Designing a minibinder against a Spartinivicinus FeoC domain protein

The target was the transcriptional regulator HTH-type FeoC domain-containing protein from Spartinivicinus.

Target sequence, possibly one domain of the protein: MRDYIKEQQSVSLERLAKHFNTPAHVIESMLKHWERKSVITKHNPKLCNKSCSGCDVQTSTIYCYSM

Starting binder sequence: SRLAVANAITAIAKKEAPKVVPKAKKAVKGPGGKKAAKKILRPAAKKVLKKVKKKLPNQKHAVEIAKDFFILQTELLGGPELADIADDVVN

Co-folded model of the target and the binder:
Amino acid sequence: MRDYIKEQQSVSLERLAKHFNTPAHVIESMLKHWERKSVITKHNPKLCNKSCSGCDVQTSTIYCYSM
Amino acid sequence: SRLAVANAITAIAKKEAPKVVPKAKKAVKGPGGKKAAKKILRPAAKKVLKKVKKKLPNQKHAVEIAKDFFILQTELLGGPELADIADDVVN
């Protein structure tokens, strides 16, 4: 699945679970190896509590390819 | 179901990794180092992939997932240094 993340450059945990037909918690465990090596970067969900326009909210875990 | 597929691949990796990981862990500390550990891990990795291909020939991405589970099992049993070696072996 490293190669899939490399191809997509950025992919949600939910998309990984659907694409590989594998439970999300299993995927997280497998990807920790690549996170430790800095091959991928994990971005946890963020909440923006500001009322201004232009506030970006990440609602799901995103994996980005670092290399 | 996706849980059933993941469980099948995990079972194969869990069966094969304990057979070789203690020996590979010992070998990496020896004079041959990383190279000696690769010689021990490579046949086990090939066996896991072969069993996955045979048992799950119609499952999309089964071989790719099996490589990742082999790395995971190697890390759980032998630590992160050995997992890096397993990564090199399967990739």

All structures and effects described here were computed from predictions of the binding interface, and none was measured.

The first design carried D87N, in helix 4 of the binder, and was predicted to bind worse than the starting design. D87 had rested against the target's H33, hydrogen bonded to it, and formed a salt bridge with the target's K37. Asparagine has nearly the same shape as aspartate but no charge, so losing the attraction to the lysine was a plausible cause. The mutant could not be placed on the target with confidence, and the starting design was kept.

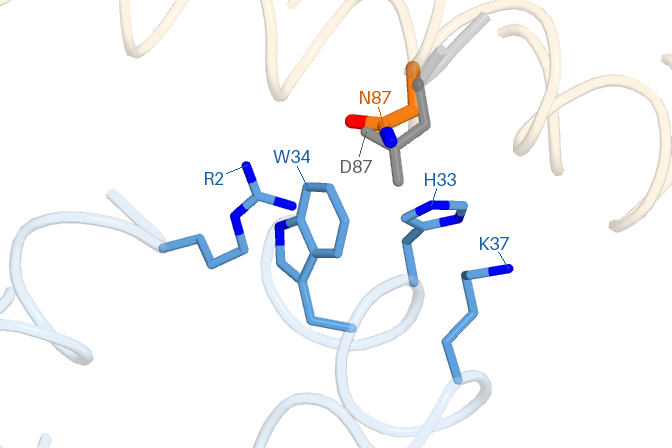
D87N is shown near target residues R2, H33, W34 and K37, with the old side chain in gray, the new one in orange and the target's residues in blue. In every panel, a dashed line is a polar contact in that particular model; a bond that most other predictions lack is treated as absent in the text.

With D84L, one turn earlier in the same helix, predicted binding was much weaker than for the starting design. D84 had formed a salt bridge with the target's R36 and lain against its K37. No reliable arrangement of the complex emerged for the leucine, but a hydrocarbon side chain was probably a poor substitute for an acid beside these positive charges. The aspartate stayed.

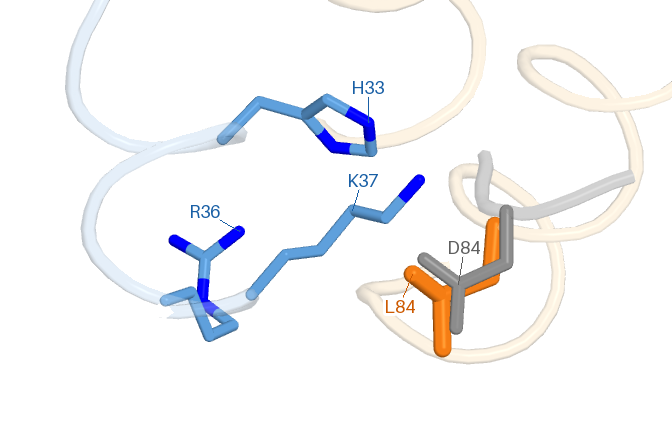
D84L is shown with the target's H33, R36 and K37.

The next design combined R2N and L3F in the binder's N-terminal loop and was predicted to bind much better. The binder's R2 had hydrogen bonded to the backbone of the target's A17 and stretched along the target loop of N21, T22 and P23, while L3 only grazed P23. Afterwards, N2 made a backbone hydrogen bond to N21, and F3 took over the contact with N21, T22 and P23. Aromatic rings often sit well against proline, and a ring is less flexible than an arginine chain, which may explain the gain, although neither mutation was tested alone. Both were carried forward in the best design so far.

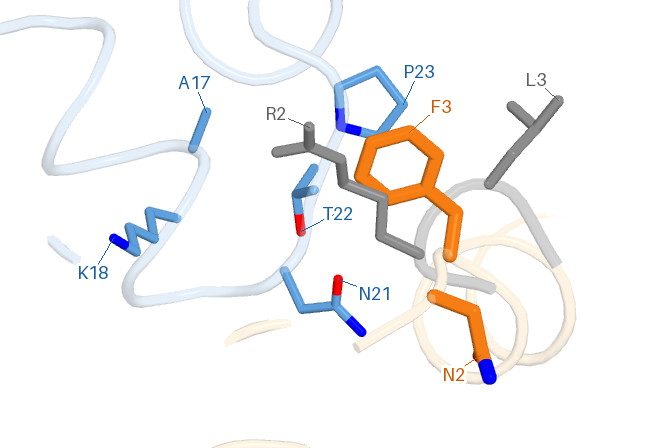
R2N and L3F are shown with the target's A17, K18, N21, T22 and P23.

Pairing F3L in that binder loop with E64R in helix 3 was predicted to diminish binding sharply. The first mutation removed the ring from the target's N21, T22 and P23. The second replaced a glutamate that had hydrogen bonded to the backbone of the target's M1 and leaned on its F20. The new complex was too uncertain to read, so the loss of the ring could not be separated from the charge reversal. Neither mutation was kept.

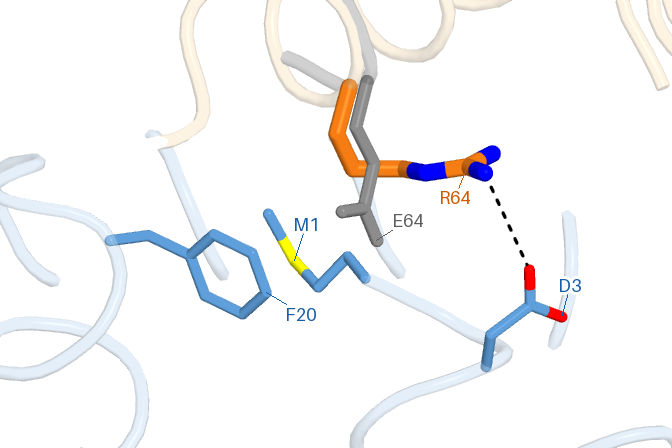
E64R is shown with the target's M1, D3 and F20.

D68F, in helix 3, made the binder far less likely to bind, by the model. D68 had hydrogen bonded to the backbone of the target's M1 while sitting against its M30 and W34. Such hydrophobic neighbors might seem to invite a phenylalanine, but the ring cannot make that hydrogen bond and needs much more room. Either problem could have mattered, as there was no dependable structure to distinguish them, and D68 was retained.

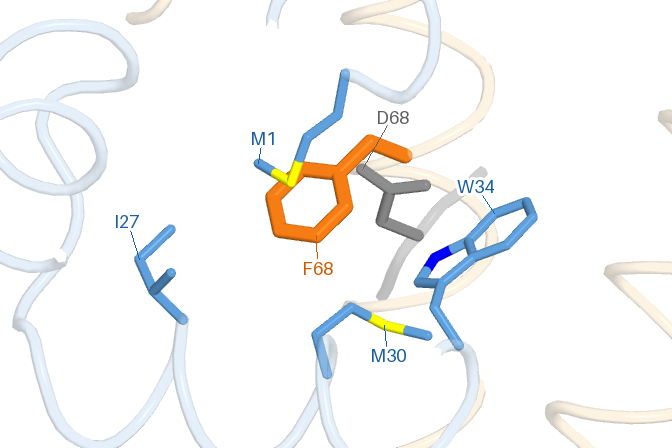
D68F is shown with the target's M1, I27, M30 and W34.

One turn further along helix 3, L72I gave much weaker predicted binding. L72 had touched both S29 and M30 of the target, whereas isoleucine reached only M30. The two side chains are equal in size, but isoleucine branches closer to the backbone, so the result suggested that this spot depended on shape as well as hydrophobicity. The leucine remained.

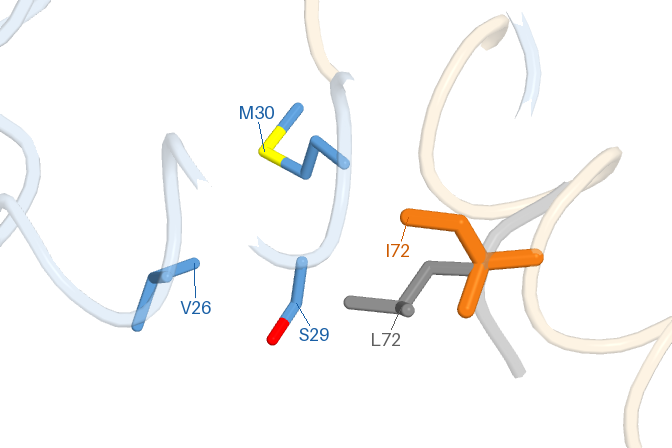
L72I is shown with the target's V26, S29 and M30.

The design with D84W, in helix 4, was predicted to bind worse than the best design so far. Tryptophan settled against the target's H33 and K37, but the salt bridge to its R36 was gone. As with leucine at this position, a hydrophobic side chain apparently could not replace the charge pair, though the ring's new contacts may have softened the loss. The mutation was dropped.

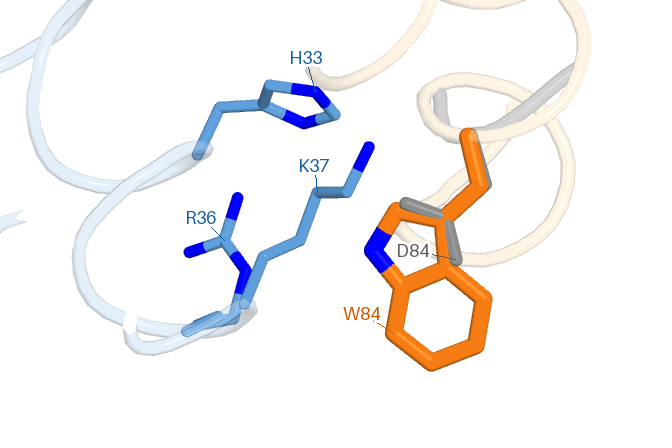
D84W is shown with the target's H33, R36 and K37.

S1N at the binder's N-terminus and I71W in helix 3 were together predicted to diminish binding. S1 had hydrogen bonded to the target's N21, and asparagine found no lasting partner. W71 kept the isoleucine's contacts with the target's H33 and W34 and added M30. Elsewhere, the binder's I65 gained contact with the target's M1 and M30, and its F69 with T22, while the binder's P80 and D87 no longer nestled against R36 and H33, respectively. This looked like a shift toward helix 3 at the expense of helix 4, but the design could not show which mutation caused the decline. Both were discarded.

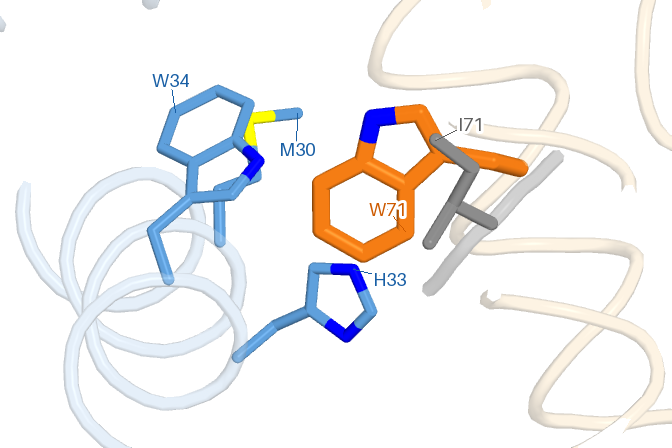
I71W is shown with the target's M30, H33 and W34.

When E64M in helix 3 was combined with D84S in helix 4, predicted binding was far weaker. M64 lay against the target's M1 and F20 but lost the hydrogen bond to the M1 backbone. S84 only brushed the target's H33 and K37 and had no salt bridge to R36. The binder's N2 also exchanged its backbone hydrogen bond to the target's N21 for simple contact. The earlier single mutations at position 84 made the missing aspartate a reasonable suspect, without clearing E64M, and the pair was not kept.

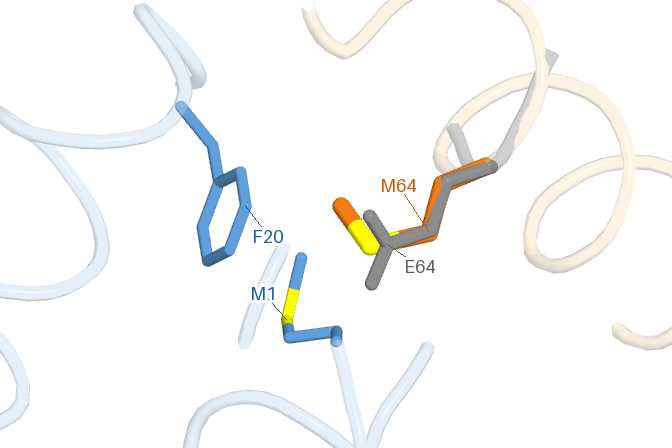
E64M is shown with the target's M1 and F20.

A design carrying F3V in the N-terminal loop and A83D in helix 4 was much less likely to bind, by the model. F3 had covered the target's N21, T22 and P23, and A83 had sat just within reach of its H33 and R36. Valine may have been too short to span the loop, or aspartate may have fitted poorly despite the nearby arginine. The binder's placement was too uncertain to settle this, and both mutations were left behind.

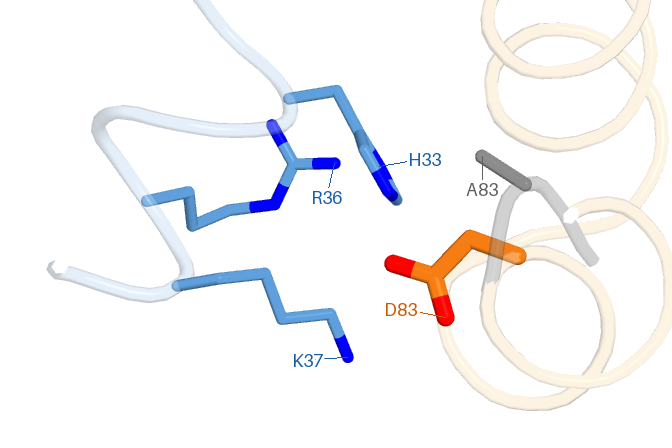
A83D is shown with the target's H33, R36 and K37.

S1N on its own was predicted to bind worse. Again the hydrogen bond from the binder's first residue to the target's N21 disappeared with nothing stable in its place, perhaps because the longer amide could not match the geometry of serine. S1N could therefore have accounted for the decline seen when it was paired with I71W, leaving the tryptophan's own effect unresolved. S1 was retained.

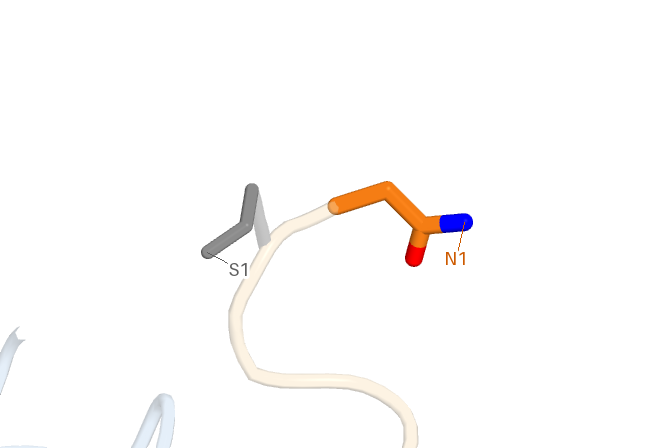
S1N is shown with the old binder laid onto the new pose and no target residue close enough to draw.

E64I, in helix 3, was predicted to boost binding. The glutamate's hydrogen bond to the backbone of the target's M1 was lost, and isoleucine made only light contact with M1 and F20, so added contact did not explain the gain. In the starting complex, however, E64 had been close to the target's D3, and removing that like-charge repulsion may have helped. Arginine and methionine had also removed the acid, but each came with another mutation that could have hidden a benefit. E64I joined the best design so far.

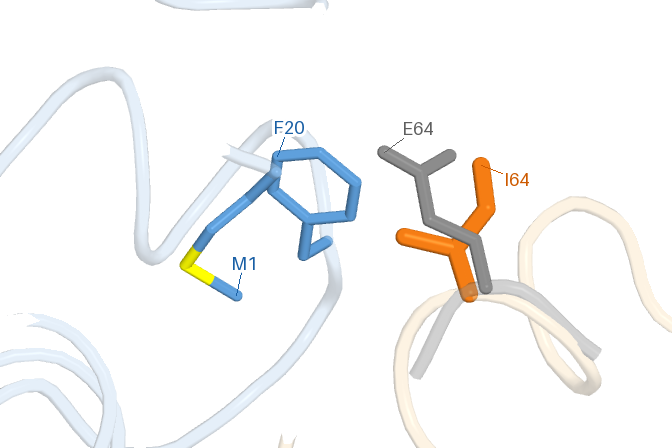
E64I is shown with the target's M1 and F20.

With F69M, also in helix 3, predicted binding was stronger. F69 had pressed against the target's V26 and M30, while methionine only skimmed them. The contacts did not account for the improvement, although a slimmer, more flexible hydrophobic chain might have let neighboring residues settle more comfortably. The mutation was carried forward.

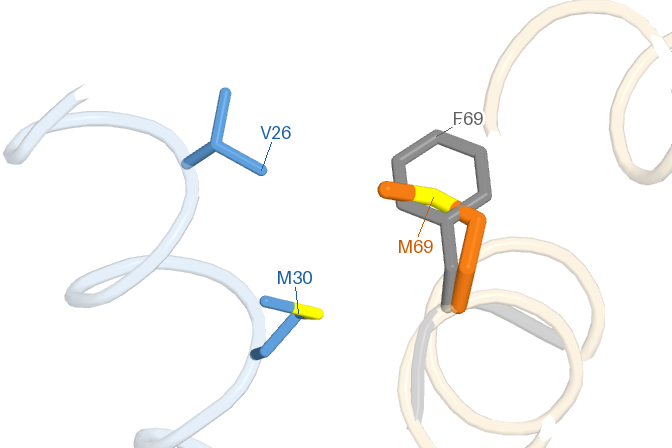
F69M is shown with the target's V26 and M30.

The design with A83V, in helix 4, was predicted to bind much worse. Alanine had scarcely met the target's H33 and R36, and valine made fuller contact with H33. The binder's D87 gained contact with the target's W34, but in helix 3, D68 lost W34 and I71 lost both H33 and W34. The branched side chain seemed to act as a wedge, improving its own contact while lifting helix 3 off the target's aromatic residues. Alanine was kept.

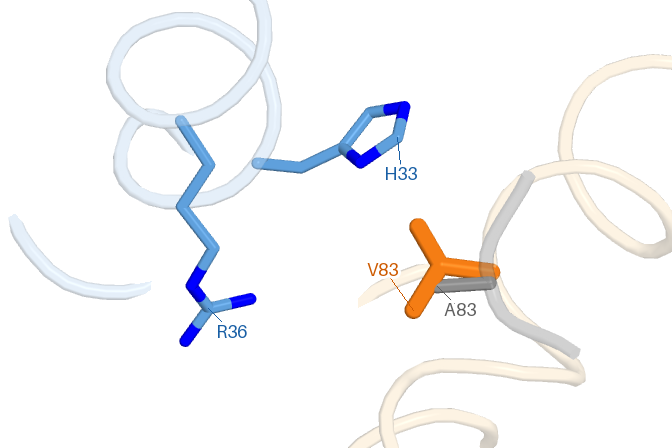
A83V is shown with the target's H33 and R36.

P80A, early in helix 4, left predicted binding about the same. Alanine still lay against the target's R36, although the backbone hydrogen bond that P80 had made to it was absent. Neither that bond nor the proline ring appeared essential, but without a gain the best design so far kept P80.

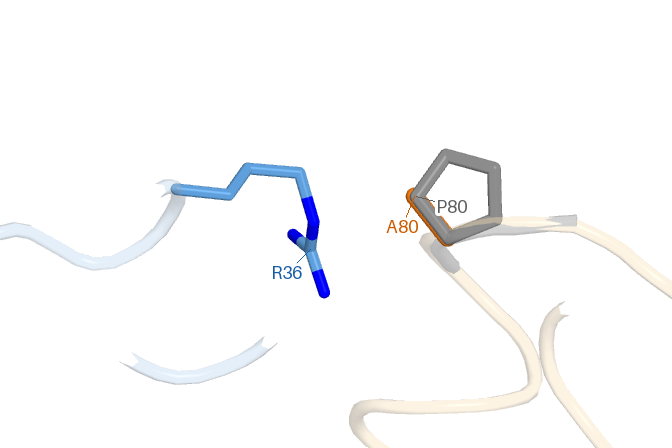
P80A is shown with the target's R36.

With F3Y in its N-terminal loop, the binder was about as likely to bind as before, by the model. Tyrosine covered the target's N21, T22 and P23 just as phenylalanine had, suggesting that the shared ring did the work and the hydroxyl added little. F3 stayed in place.

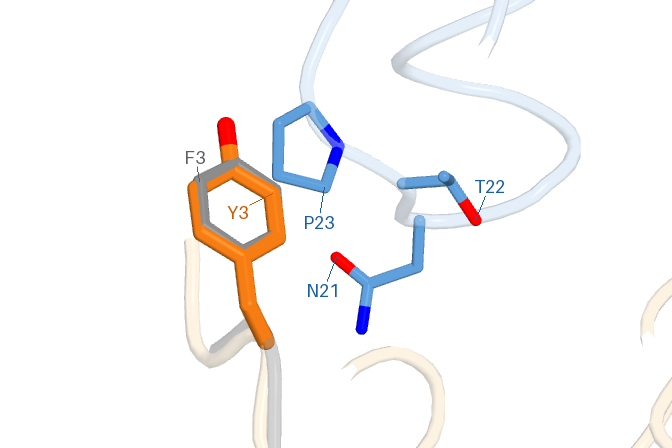
F3Y is shown with the target's N21, T22 and P23.

The charge reversal E75R, in helix 3, made no clear difference to predicted binding. The salt bridge from E75 to the target's R36 gave way to a hydrogen bond from R75 to the backbone of the target's S29. The new bond may have offset the loss, or the bridge may have mattered little because the binder's D84 was also available to pair with R36. The mutation was not adopted.

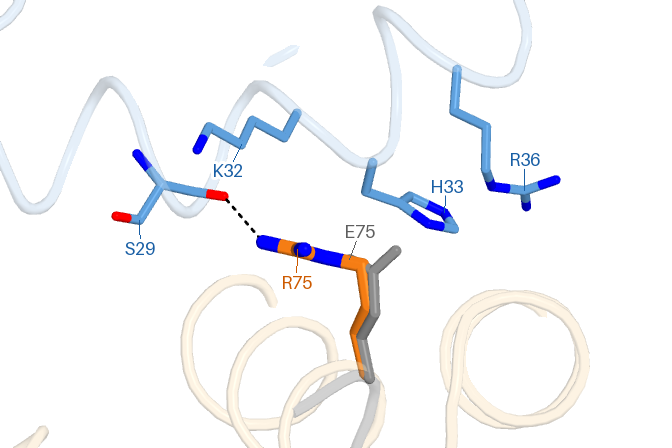
E75R is shown with the target's S29, K32, H33 and R36.

E75F in helix 3 and D84E in helix 4 were together predicted to diminish binding greatly. E75 had formed a salt bridge with the target's R36, and D84 by this stage bridged both R36 and K37. Phenylalanine removed one charge, while glutamate kept the other on a longer side chain. Since position 75 had tolerated the loss of its acid, the altered reach at 84 may have mattered, but so may a bulky ring at 75. The model offered no trustworthy complex to decide between them, and neither mutation was kept.

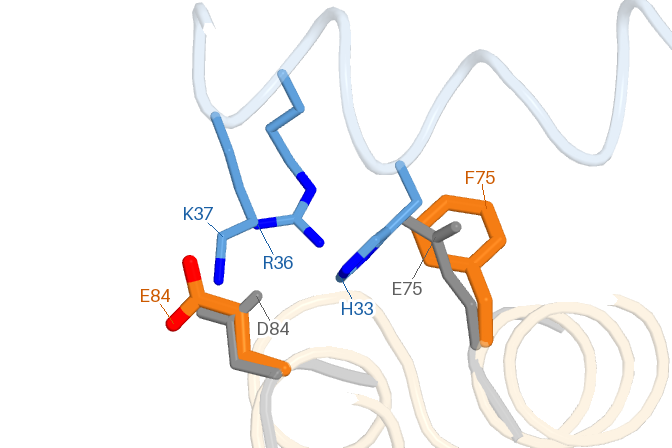
E75F and D84E are shown with the target's H33, R36 and K37, with the variant laid onto the earlier design's pose.

The best design overall carried R2N, L3F, E64I and F69M. It was predicted to bind much better than the starting design, and its interface was modelled with confidence.

Final binder sequence: SNFAVANAITAIAKKEAPKVVPKAKKAVKGPGGKKAAKKILRPAAKKVLKKVKKKLPNQKHAVIIAKDMFILQTELLGGPELADIADDVVN

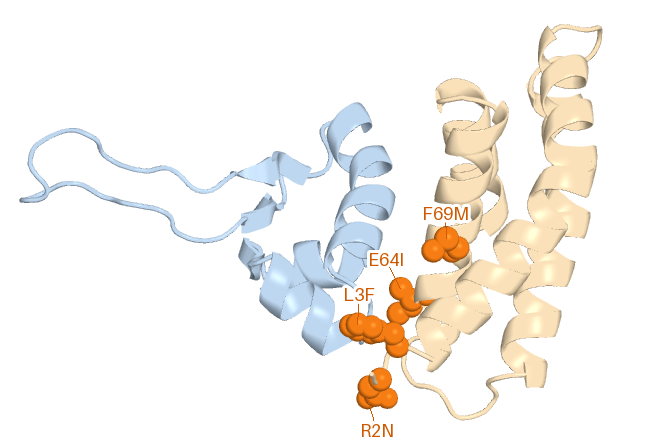
The whole final complex is shown with the target in pale blue, the binder in pale orange and the side chains that differ from the start as orange spheres.

Taken together, the predictions favored an aromatic ring at binder position 3, either phenylalanine or tyrosine, laid over the target's N21, T22 and P23. Beside it they favored serine over asparagine at position 1, while N2 supplied a backbone hydrogen bond to N21. Designs with leucine or valine at position 3 fared much worse, though always with another difference present.

In the middle of the interface, the favored binder held the target's H19 and F20 with H61, which was never varied, and F20 also with I64 and I65. Its D68 bonded to the target's M1 backbone, its I71 met H33 and W34, and its L72 met S29 and M30. The model preferred isoleucine to glutamate at 64, near the target's acidic D3, and methionine to phenylalanine at 69. It strongly disfavored phenylalanine at 68 and isoleucine at 72.

Against the target's H33, R36 and K37, the predictions favored aspartates at binder positions 84 and 87, with a small alanine at 83, while positions 75 and 80 tolerated arginine and alanine, respectively. The changes to avoid here, by the model, were removing the charge from either aspartate and adding bulk at 83, where a closer local contact came at the cost of the hold that helix 3 had on the target's H33 and W34.